Minibinder design against an NlpC/P60 domain-containing protein from Hyphomicrobiales

Target sequence: MSHWTNRYVGTPYHEFGHTFEGVHCWGLAVLVYAEELRITLPTYSGCYVSLEEQEQIAALVDGERRDPVWREVAGARTFDLVTFRRGRLETHIGIVVSPGLMLHVTADDQAKIEHYNTGKWQPRLTGTYRHVATTKRGGA

Starting binder: SEEEKKERIIEALLELLQFMQMEFRRIAREFGIKMKDIPDEFEDFVYGKMADFLVSFFEEAKKIDDPEELEKLLEKYKEEFRKWLREEVKKYAQ

Folding the sequences together gives this model.
């Protein structure tokens, strides 16, 4: 009944948002991680850049960094991130609710729960990633 | 400094990417099209072009030391994308 996702469903789309007043796809992940896990994710701009590109940007700013926070995983679990390609750009992301099911938001829509293992997102899936802080069950 | 130059280029790249995504939404709306109703193939086509713009911008931006010239380059790329996209959405909507 009081699933943790309930407070996010219906959050409107905003290009620069990472609050309950509005979110873009990465901003939703920032909000969820802050609220549920107390993990601060970077907001390089008001738009999503792929997890790989985030690492590349950090390396450009700080020289070569060897300390990634995301680990690719084979089996999805709650709070993992699933990533998607549009064209040649990895520009979309969702938060795993349970295997095959994500919380995400797209333009002209609102945050919602949708299957990623079928439909339009299934062929676009590029990976599943787990934050190192959640690997230790440690967020707490 | 080199760190400041790198930061400016990164910020410009992110700004260009955000601009192109916002323009796609805005121009689609001008033609009465919601983003969620755009066919996957057309969406992938437009995002592929965005990738081309980002690569091209980055290669030119690396050669620029003057922040004002970088800003001019960014505005040039924004306008070129807007013009290209408007023609493509117009063709799609017909």
């Amino acid at each position: 009944m009081s699933h943790w996702t309930n407070r996010y469903v219906g959050t409107p789309y905003h290009e620069f948002g990472h609050t309950f007043e509005g979110v873009h796809c990465w901003g939703l992940a920032v909000l969820v991680y802050a609220e549920e896990l107390r993990i601060t994710l970077p907001t390089y701009s008001g738009c999503y850049v792929s997890l790989e590109e985030q690492e590349q940007i950090a390396a450009l700013v700080d020289g070569e960094r060897r300390d990634p926070v995301w680990r690719e995983v084979a089996g999805a679990r709650t709070f993992d991130l699933v990533t998607f390609r549009r064209g040649r750009l990895e520009t979309h992301i969702g938060i795993v609710v349970s295997p095959g099911l994500m919380l995400h938001v797209t333009a002209d829509d609102q945050a919602k729960i949708e299957h990623y293992n079928t439909g339009k997102w299934q062929p676009r899936l590029t990976g599943t990633y787990r934050h190192v802080a959640t690997t230790k069950r440690g967020g707490a | 400094s080199e760190e400041e130059k790198k930061e400016r280029i990164i910020e410009a790249l992110l700004e260009l990417l955000q601009f192109m995504q916002m323009e796609f939404r805005r121009i689609a709306r001008e033609f009465g099209i919601k983003m969620k109703d755009i066919p996957d193939e057309f969406e992938d086509f437009v995002y592929g072009k965005m990738a081309d713009f980002l690569v091209s911008f980055f290669e030119e931006a690396k050669k620029i030391d003057d922040p004002e010239e970088l800003e001019k380059l960014l505005e040039k790329y924004k306008e070129e994308f807007r013009k290209w996209l408007r023609e493509e959405v117009k063709k799609y909507a017909q």

All structures and changes in binding described here are computed predictions, and none has been checked by measurement.

1. L17V/Y47E. Binder L17, in helix 1, rests against target C47, while Y47, in helix 2, lies across target R86, L89 and T91. With both edits in place, the binder is predicted to fall far short of the starting design, which remains the current lead. No reliable binding arrangement emerges. Both replacements remove nonpolar surface, a likely cost, but their effects cannot be separated.

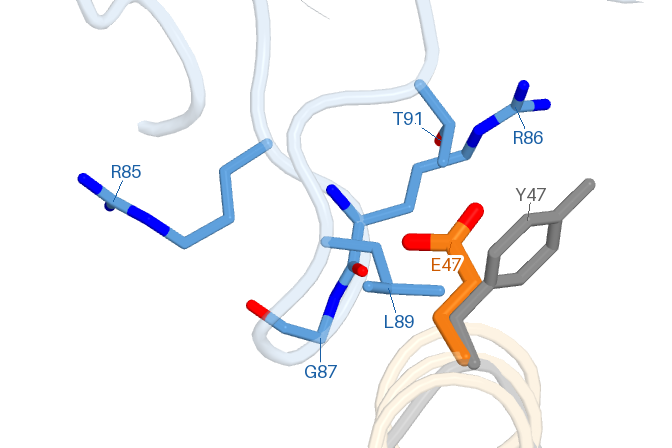
Y47E overlaid on the earlier pose near R86, L89 and T91, with the old side chain gray, the new one orange and target residues blue. These views use one predicted model apiece and draw its polar contacts as dashes; the text follows the consensus of the predictions, so the two can differ.

2. D40E/L54F. In helix 2, D40 forms salt bridges with target K120 and R124, and L54 touches target L89. In silico, the pair should sharply lower affinity and is dropped. The variant cannot be placed on the target with confidence. Both edits keep the general chemistry while adding size, so the fit may be tight at either site.

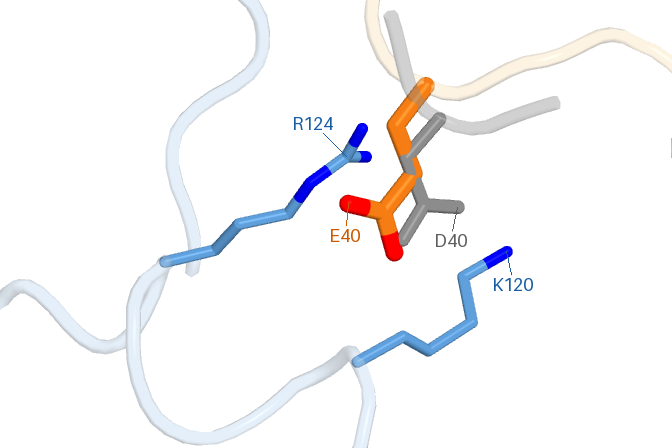
D40E beside target K120 and R124.

3. L14M/E43L. L14, in helix 1, grazes target V49 and I57, and E43, in helix 2, pairs with target R86 and R124. When these edits are applied, contact with the target is expected to weaken greatly, so neither is kept. The binding mode becomes uncertain. Leucine cannot balance the arginines' charge, though the methionine may also contribute.

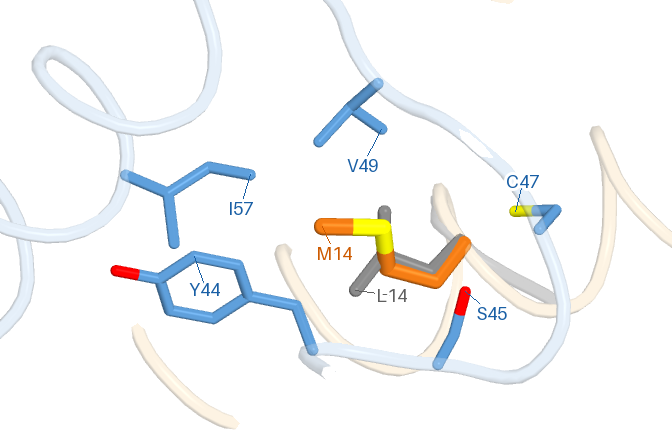
L14M overlaid on the earlier pose near target C47, V49 and I57.

4. E43R. This edit reverses the charge that bridges target R86 and R124. The predicted result is a large setback, and E43 stays. No dependable pose is found, probably because arginine brings positive charge into an already basic patch. Together with variant 3, this suggests that the position needs an acid.

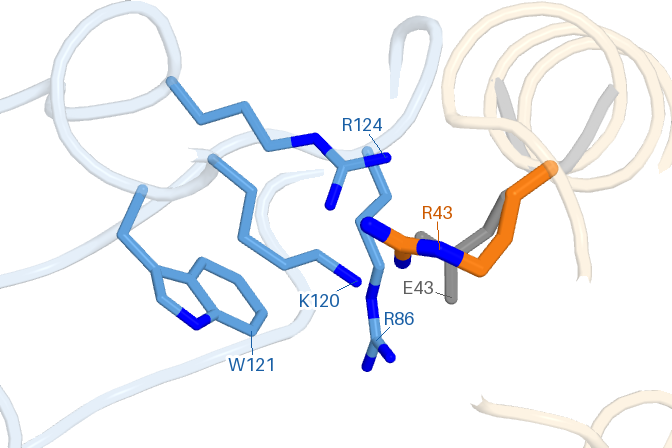
E43R overlaid on the earlier pose near target R86, K120 and R124.

5. A51V. The methyl group of A51, in helix 2, sits against target R88 and L89. The variant's affinity is estimated to be far below that of the current lead, which stands. Its placement on the target is unresolved. Branched valine may be too wide where the helix approaches the target so closely.

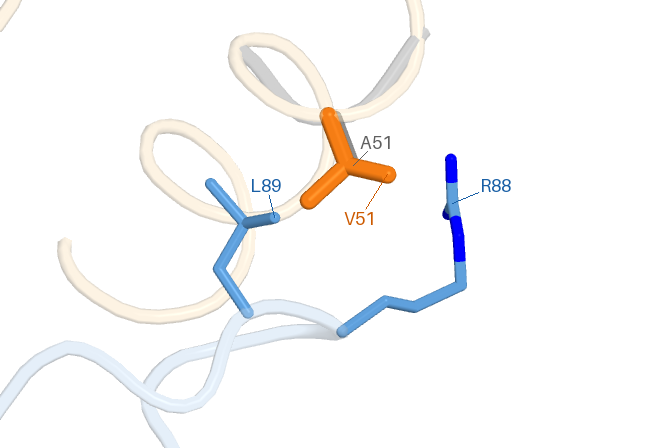
A51V overlaid on the earlier pose near target R88 and L89.

6. K36L. K36, in the loop after helix 1, only brushes target A107, D108 and D109. With leucine here, the binder is predicted to underperform the current lead badly, and lysine is retained. The model settles on no convincing complex. Such light contacts hardly explain this, although lysine may offer longer-range attraction to the aspartates.

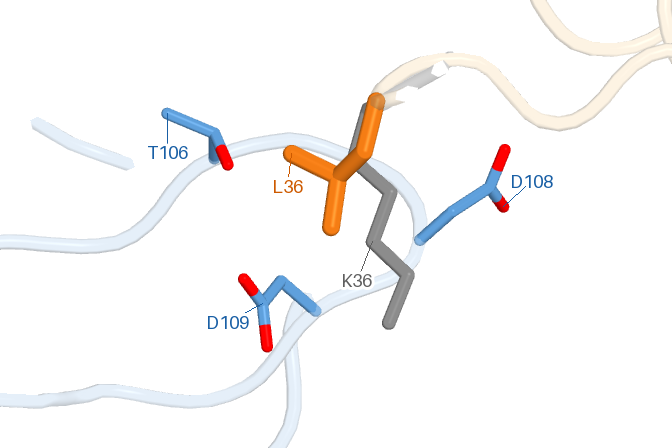
K36L overlaid on the earlier pose near target D108 and D109.

7. M22L/Y47L. M22, in helix 1, leans on target E15 and F16, and Y47 covers target R86, L89 and T91. In silico, these edits should reduce affinity steeply and are discarded. No trustworthy pose results. Leucine may be a poor substitute for tyrosine's broad ring or for methionine's flexible reach, and the pair does not show which.

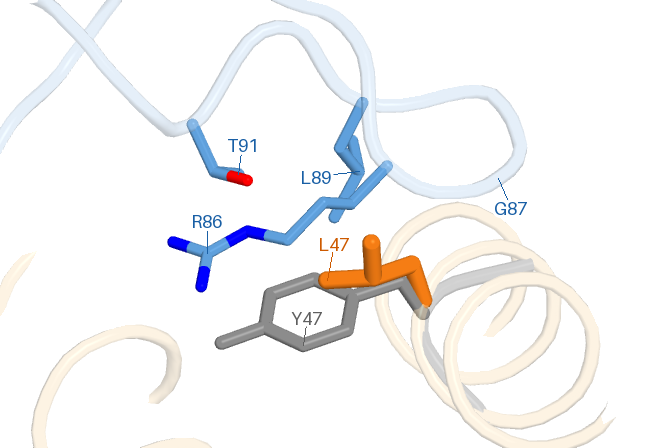
Y47L overlaid on the earlier pose near target R86, L89 and T91.

8. D44Y. D44, in helix 2, hydrogen-bonds to the backbone of target G87 and forms a salt bridge with target R124. When tyrosine replaces it, binding is expected to weaken greatly, so D44 stays. Y44 still touches G87 but makes neither polar bond, and the binder shifts. Helix 1 finds new contacts with target I57, V61 and D62, while binder I10 leaves target L60 and binder D40 stops packing against K120 and R124. The lost polar bonds probably help anchor helix 2.

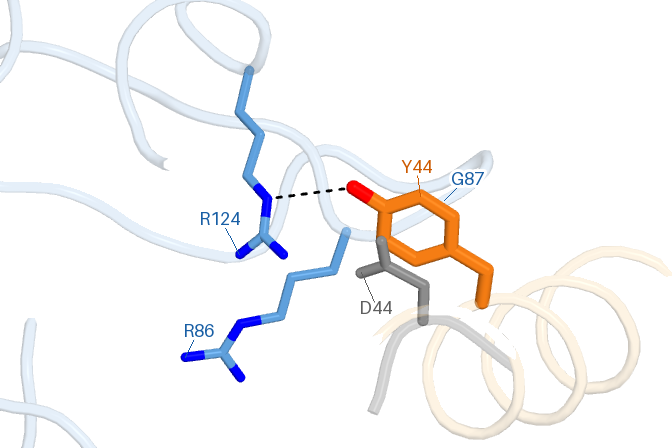
D44Y beside target R86, G87 and R124.

9. Y47K/A51G. These helix 2 residues both touch target L89, with Y47 also reaching R86 and T91, and A51 reaching R88. The prediction for the pair is a major setback, leaving the current lead unchanged. The binder adopts a different pose, in which K47 touches only L89 and G51 has no lasting contact. Lost packing, lysine's charge near the target arginines and glycine's flexibility could all contribute.

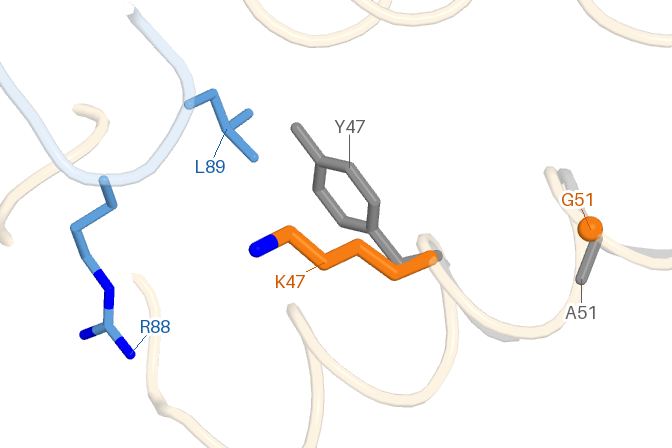
Y47K/A51G near target R88 and L89, with the old binder overlaid on the new pose.

10. K34L. K34, in the binder's loop, makes only glancing contact with target D108. The variant's affinity is estimated to be higher, and it becomes the current lead. L34 now packs against D108. The lysine had no salt bridge there to lose, so a snugger fit plausibly outweighs the removal of its charge.

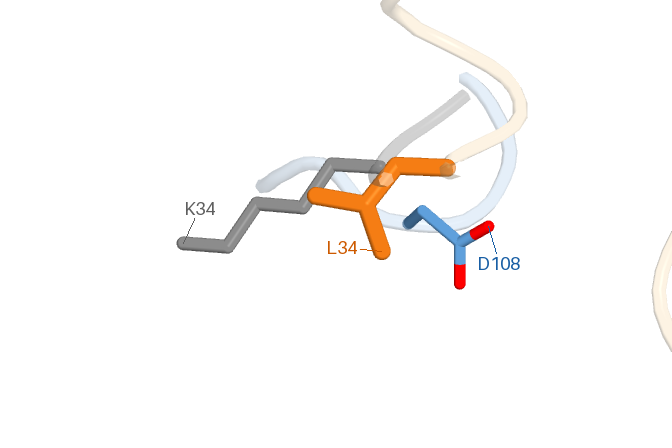
K34L beside target D108.

11. R25Y. R25, in helix 1, lies against target Y13 and forms salt bridges with target E15 and D108. With tyrosine in place, the binder appears in the model to underperform the current lead, so R25 is kept. Y25 touches A107 and hydrogen-bonds to D108, but the arginine's salt bridges disappear, as does the one from binder R29 to D108. A neutral hydrogen bond seems insufficient compensation in this acidic patch.

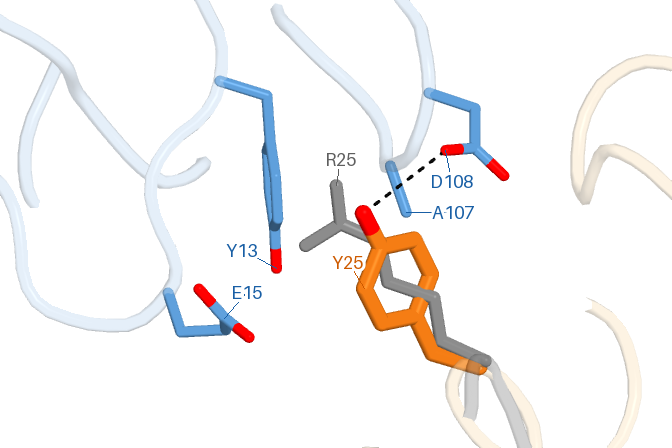
R25Y among target Y13, E15, A107 and D108.

12. Q18M/Q21K. In the current lead, these helix 1 glutamines form hydrogen bonds, Q18 with target S45 and Q21 with target R86. In silico, the pair should raise affinity, and both edits are carried forward. M18 packs against target C47 and Y48, while K21 forms a salt bridge with target E53 and a hydrogen bond to the Y48 backbone. Binder K6, L14 and L17 gain contacts with target D62, Q54 and E53 respectively, although M22 loses target E15. Nonpolar packing and charge pairing may together seat the helix better, but neither edit can be credited alone.

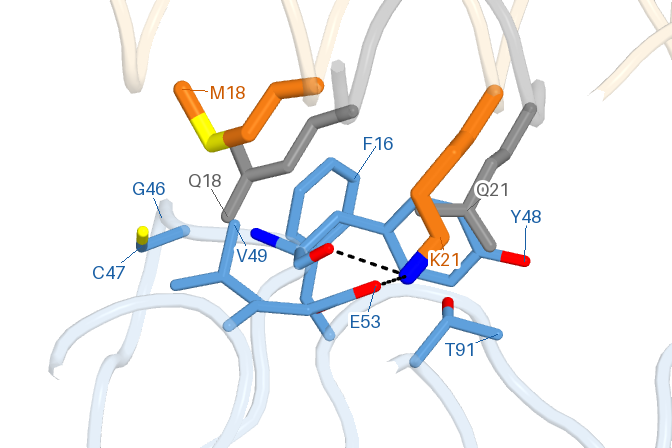
Q18M/Q21K near target C47, Y48 and E53.

13. L14F. L14 now nestles against Q54 and I57 in a target helix. When phenylalanine replaces it, binding is expected to weaken substantially, and leucine stays. F14 touches the same residues, so the contacts do not explain the drop. The space may simply suit leucine's shape.

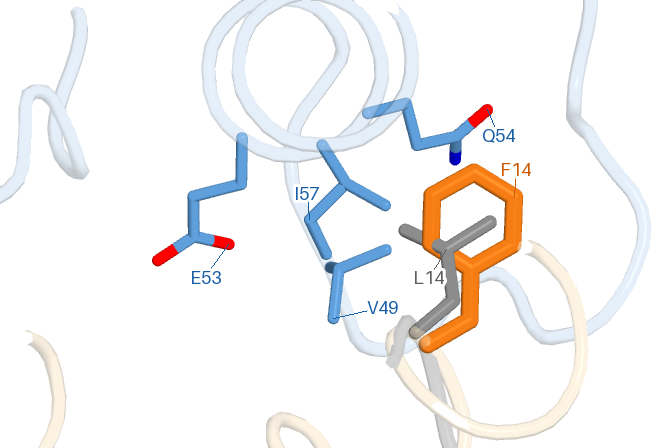
L14F beside target Q54 and I57.

14. G48N. G48, in helix 2, hydrogen-bonds to target R88 through its backbone. The predicted result is an improvement, making this variant the current lead. N48 packs against target G87 and hydrogen-bonds to the R88 backbone. Binder E43 gains a salt bridge to target K120, while D40 loses its bridge to target R124 and M22 loses contact with target Y48. A small amide probably fills space beside this loop while satisfying its exposed backbone.

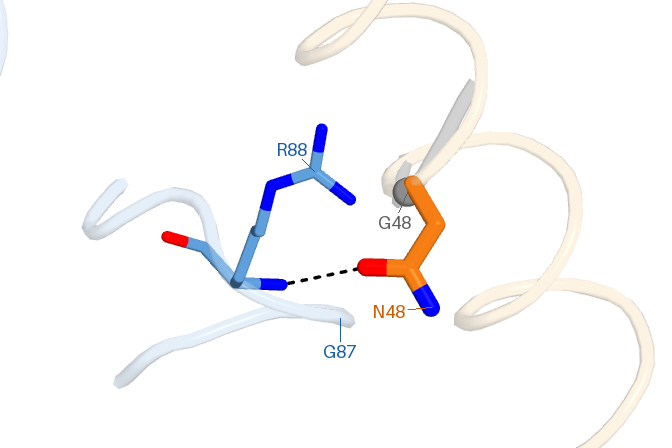
G48N beside target G87 and R88.

15. D44Q. D44 still links the backbone of target G87 with the charge of target R124. The variant's affinity is estimated to be much lower than that of the current lead, and it is set aside. Q44 only skims R86 and R124. Binder D40 regains its salt bridge to R124, but E43 loses its own to K120. As with tyrosine, a larger, neutral side chain seems unable to do aspartate's double job.

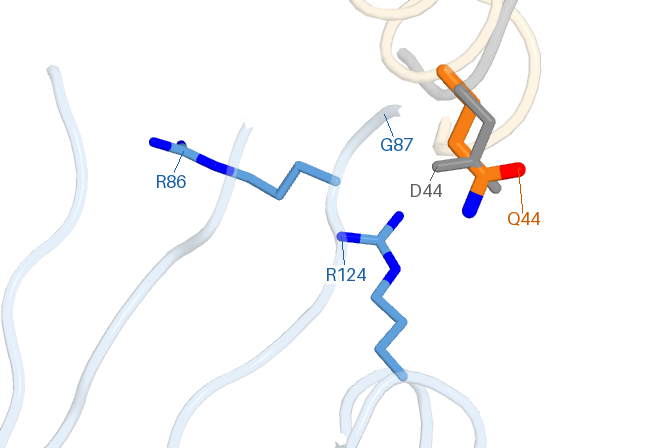
D44Q near target R86, G87 and R124.

16. M18R/M22E. In helix 1, M18 rests on target Y48, and M22 on target E15 and F16. With these edits in place, the binder is predicted to trail the current lead by a wide margin, so both methionines remain. R18 keeps Y48 and pairs with E15, but E22 puts negative charge next to E15 and no longer packs on F16. Binder R25 also loses its bridge to E15. Repulsion and lost packing likely outweigh the new pairing, though the edits are not separated.

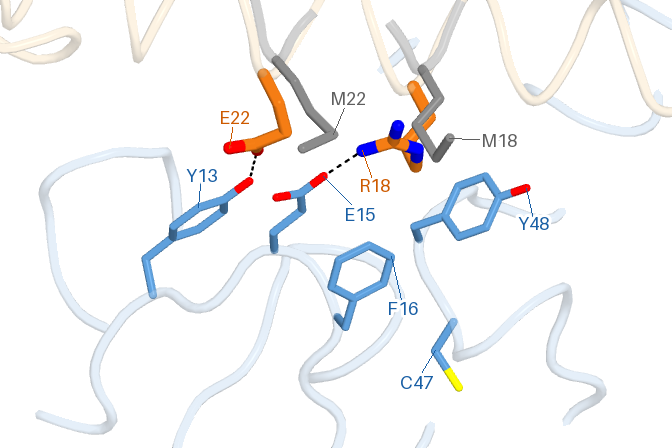
M18R/M22E near target E15, F16 and Y48.

The best design overall is variant 14, which carries Q18M/Q21K/K34L/G48N. It is predicted to bind far better than the starting design, with a confidently modelled interface.

Final binder: SEEEKKERIIEALLELLMFMKMEFRRIAREFGILMKDIPDEFEDFVYNKMADFLVSFFEEAKKIDDPEELEKLLEKYKEEFRKWLREEVKKYAQ

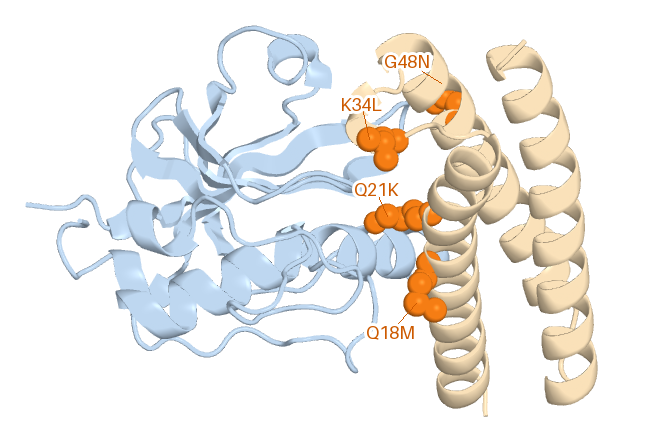
The whole final complex, with the target pale blue, the binder pale orange and side chains that differ from the start as orange spheres.

Against this target, the predictions favor acids on helix 2 facing the basic patch of R86, K120 and R124. Binder E43 and D44 have the clearest support, with D40 alongside and D52 pairing with target R88. Along the target's G87 to T91 stretch, they favor a small amide at binder position 48 and alanine at 51. Tyrosine at 47 also appears preferable, though it is only ever changed alongside another residue.

On helix 1, the predictions favor arginine at 25 for target E15 and D108, leucine at 14 for target Q54 and I57, and methionine at 18 together with lysine at 21 for target Y48 and E53. M22 supplies nonpolar contact with target F16. In the binder's loop, leucine is preferred at 34 and lysine at 36.

The changes to avoid, by these predictions, are removing or reversing charges that form salt bridges at 25, 43 and 44, adding bulk at 14 or 51, and probably placing an acid beside target E15.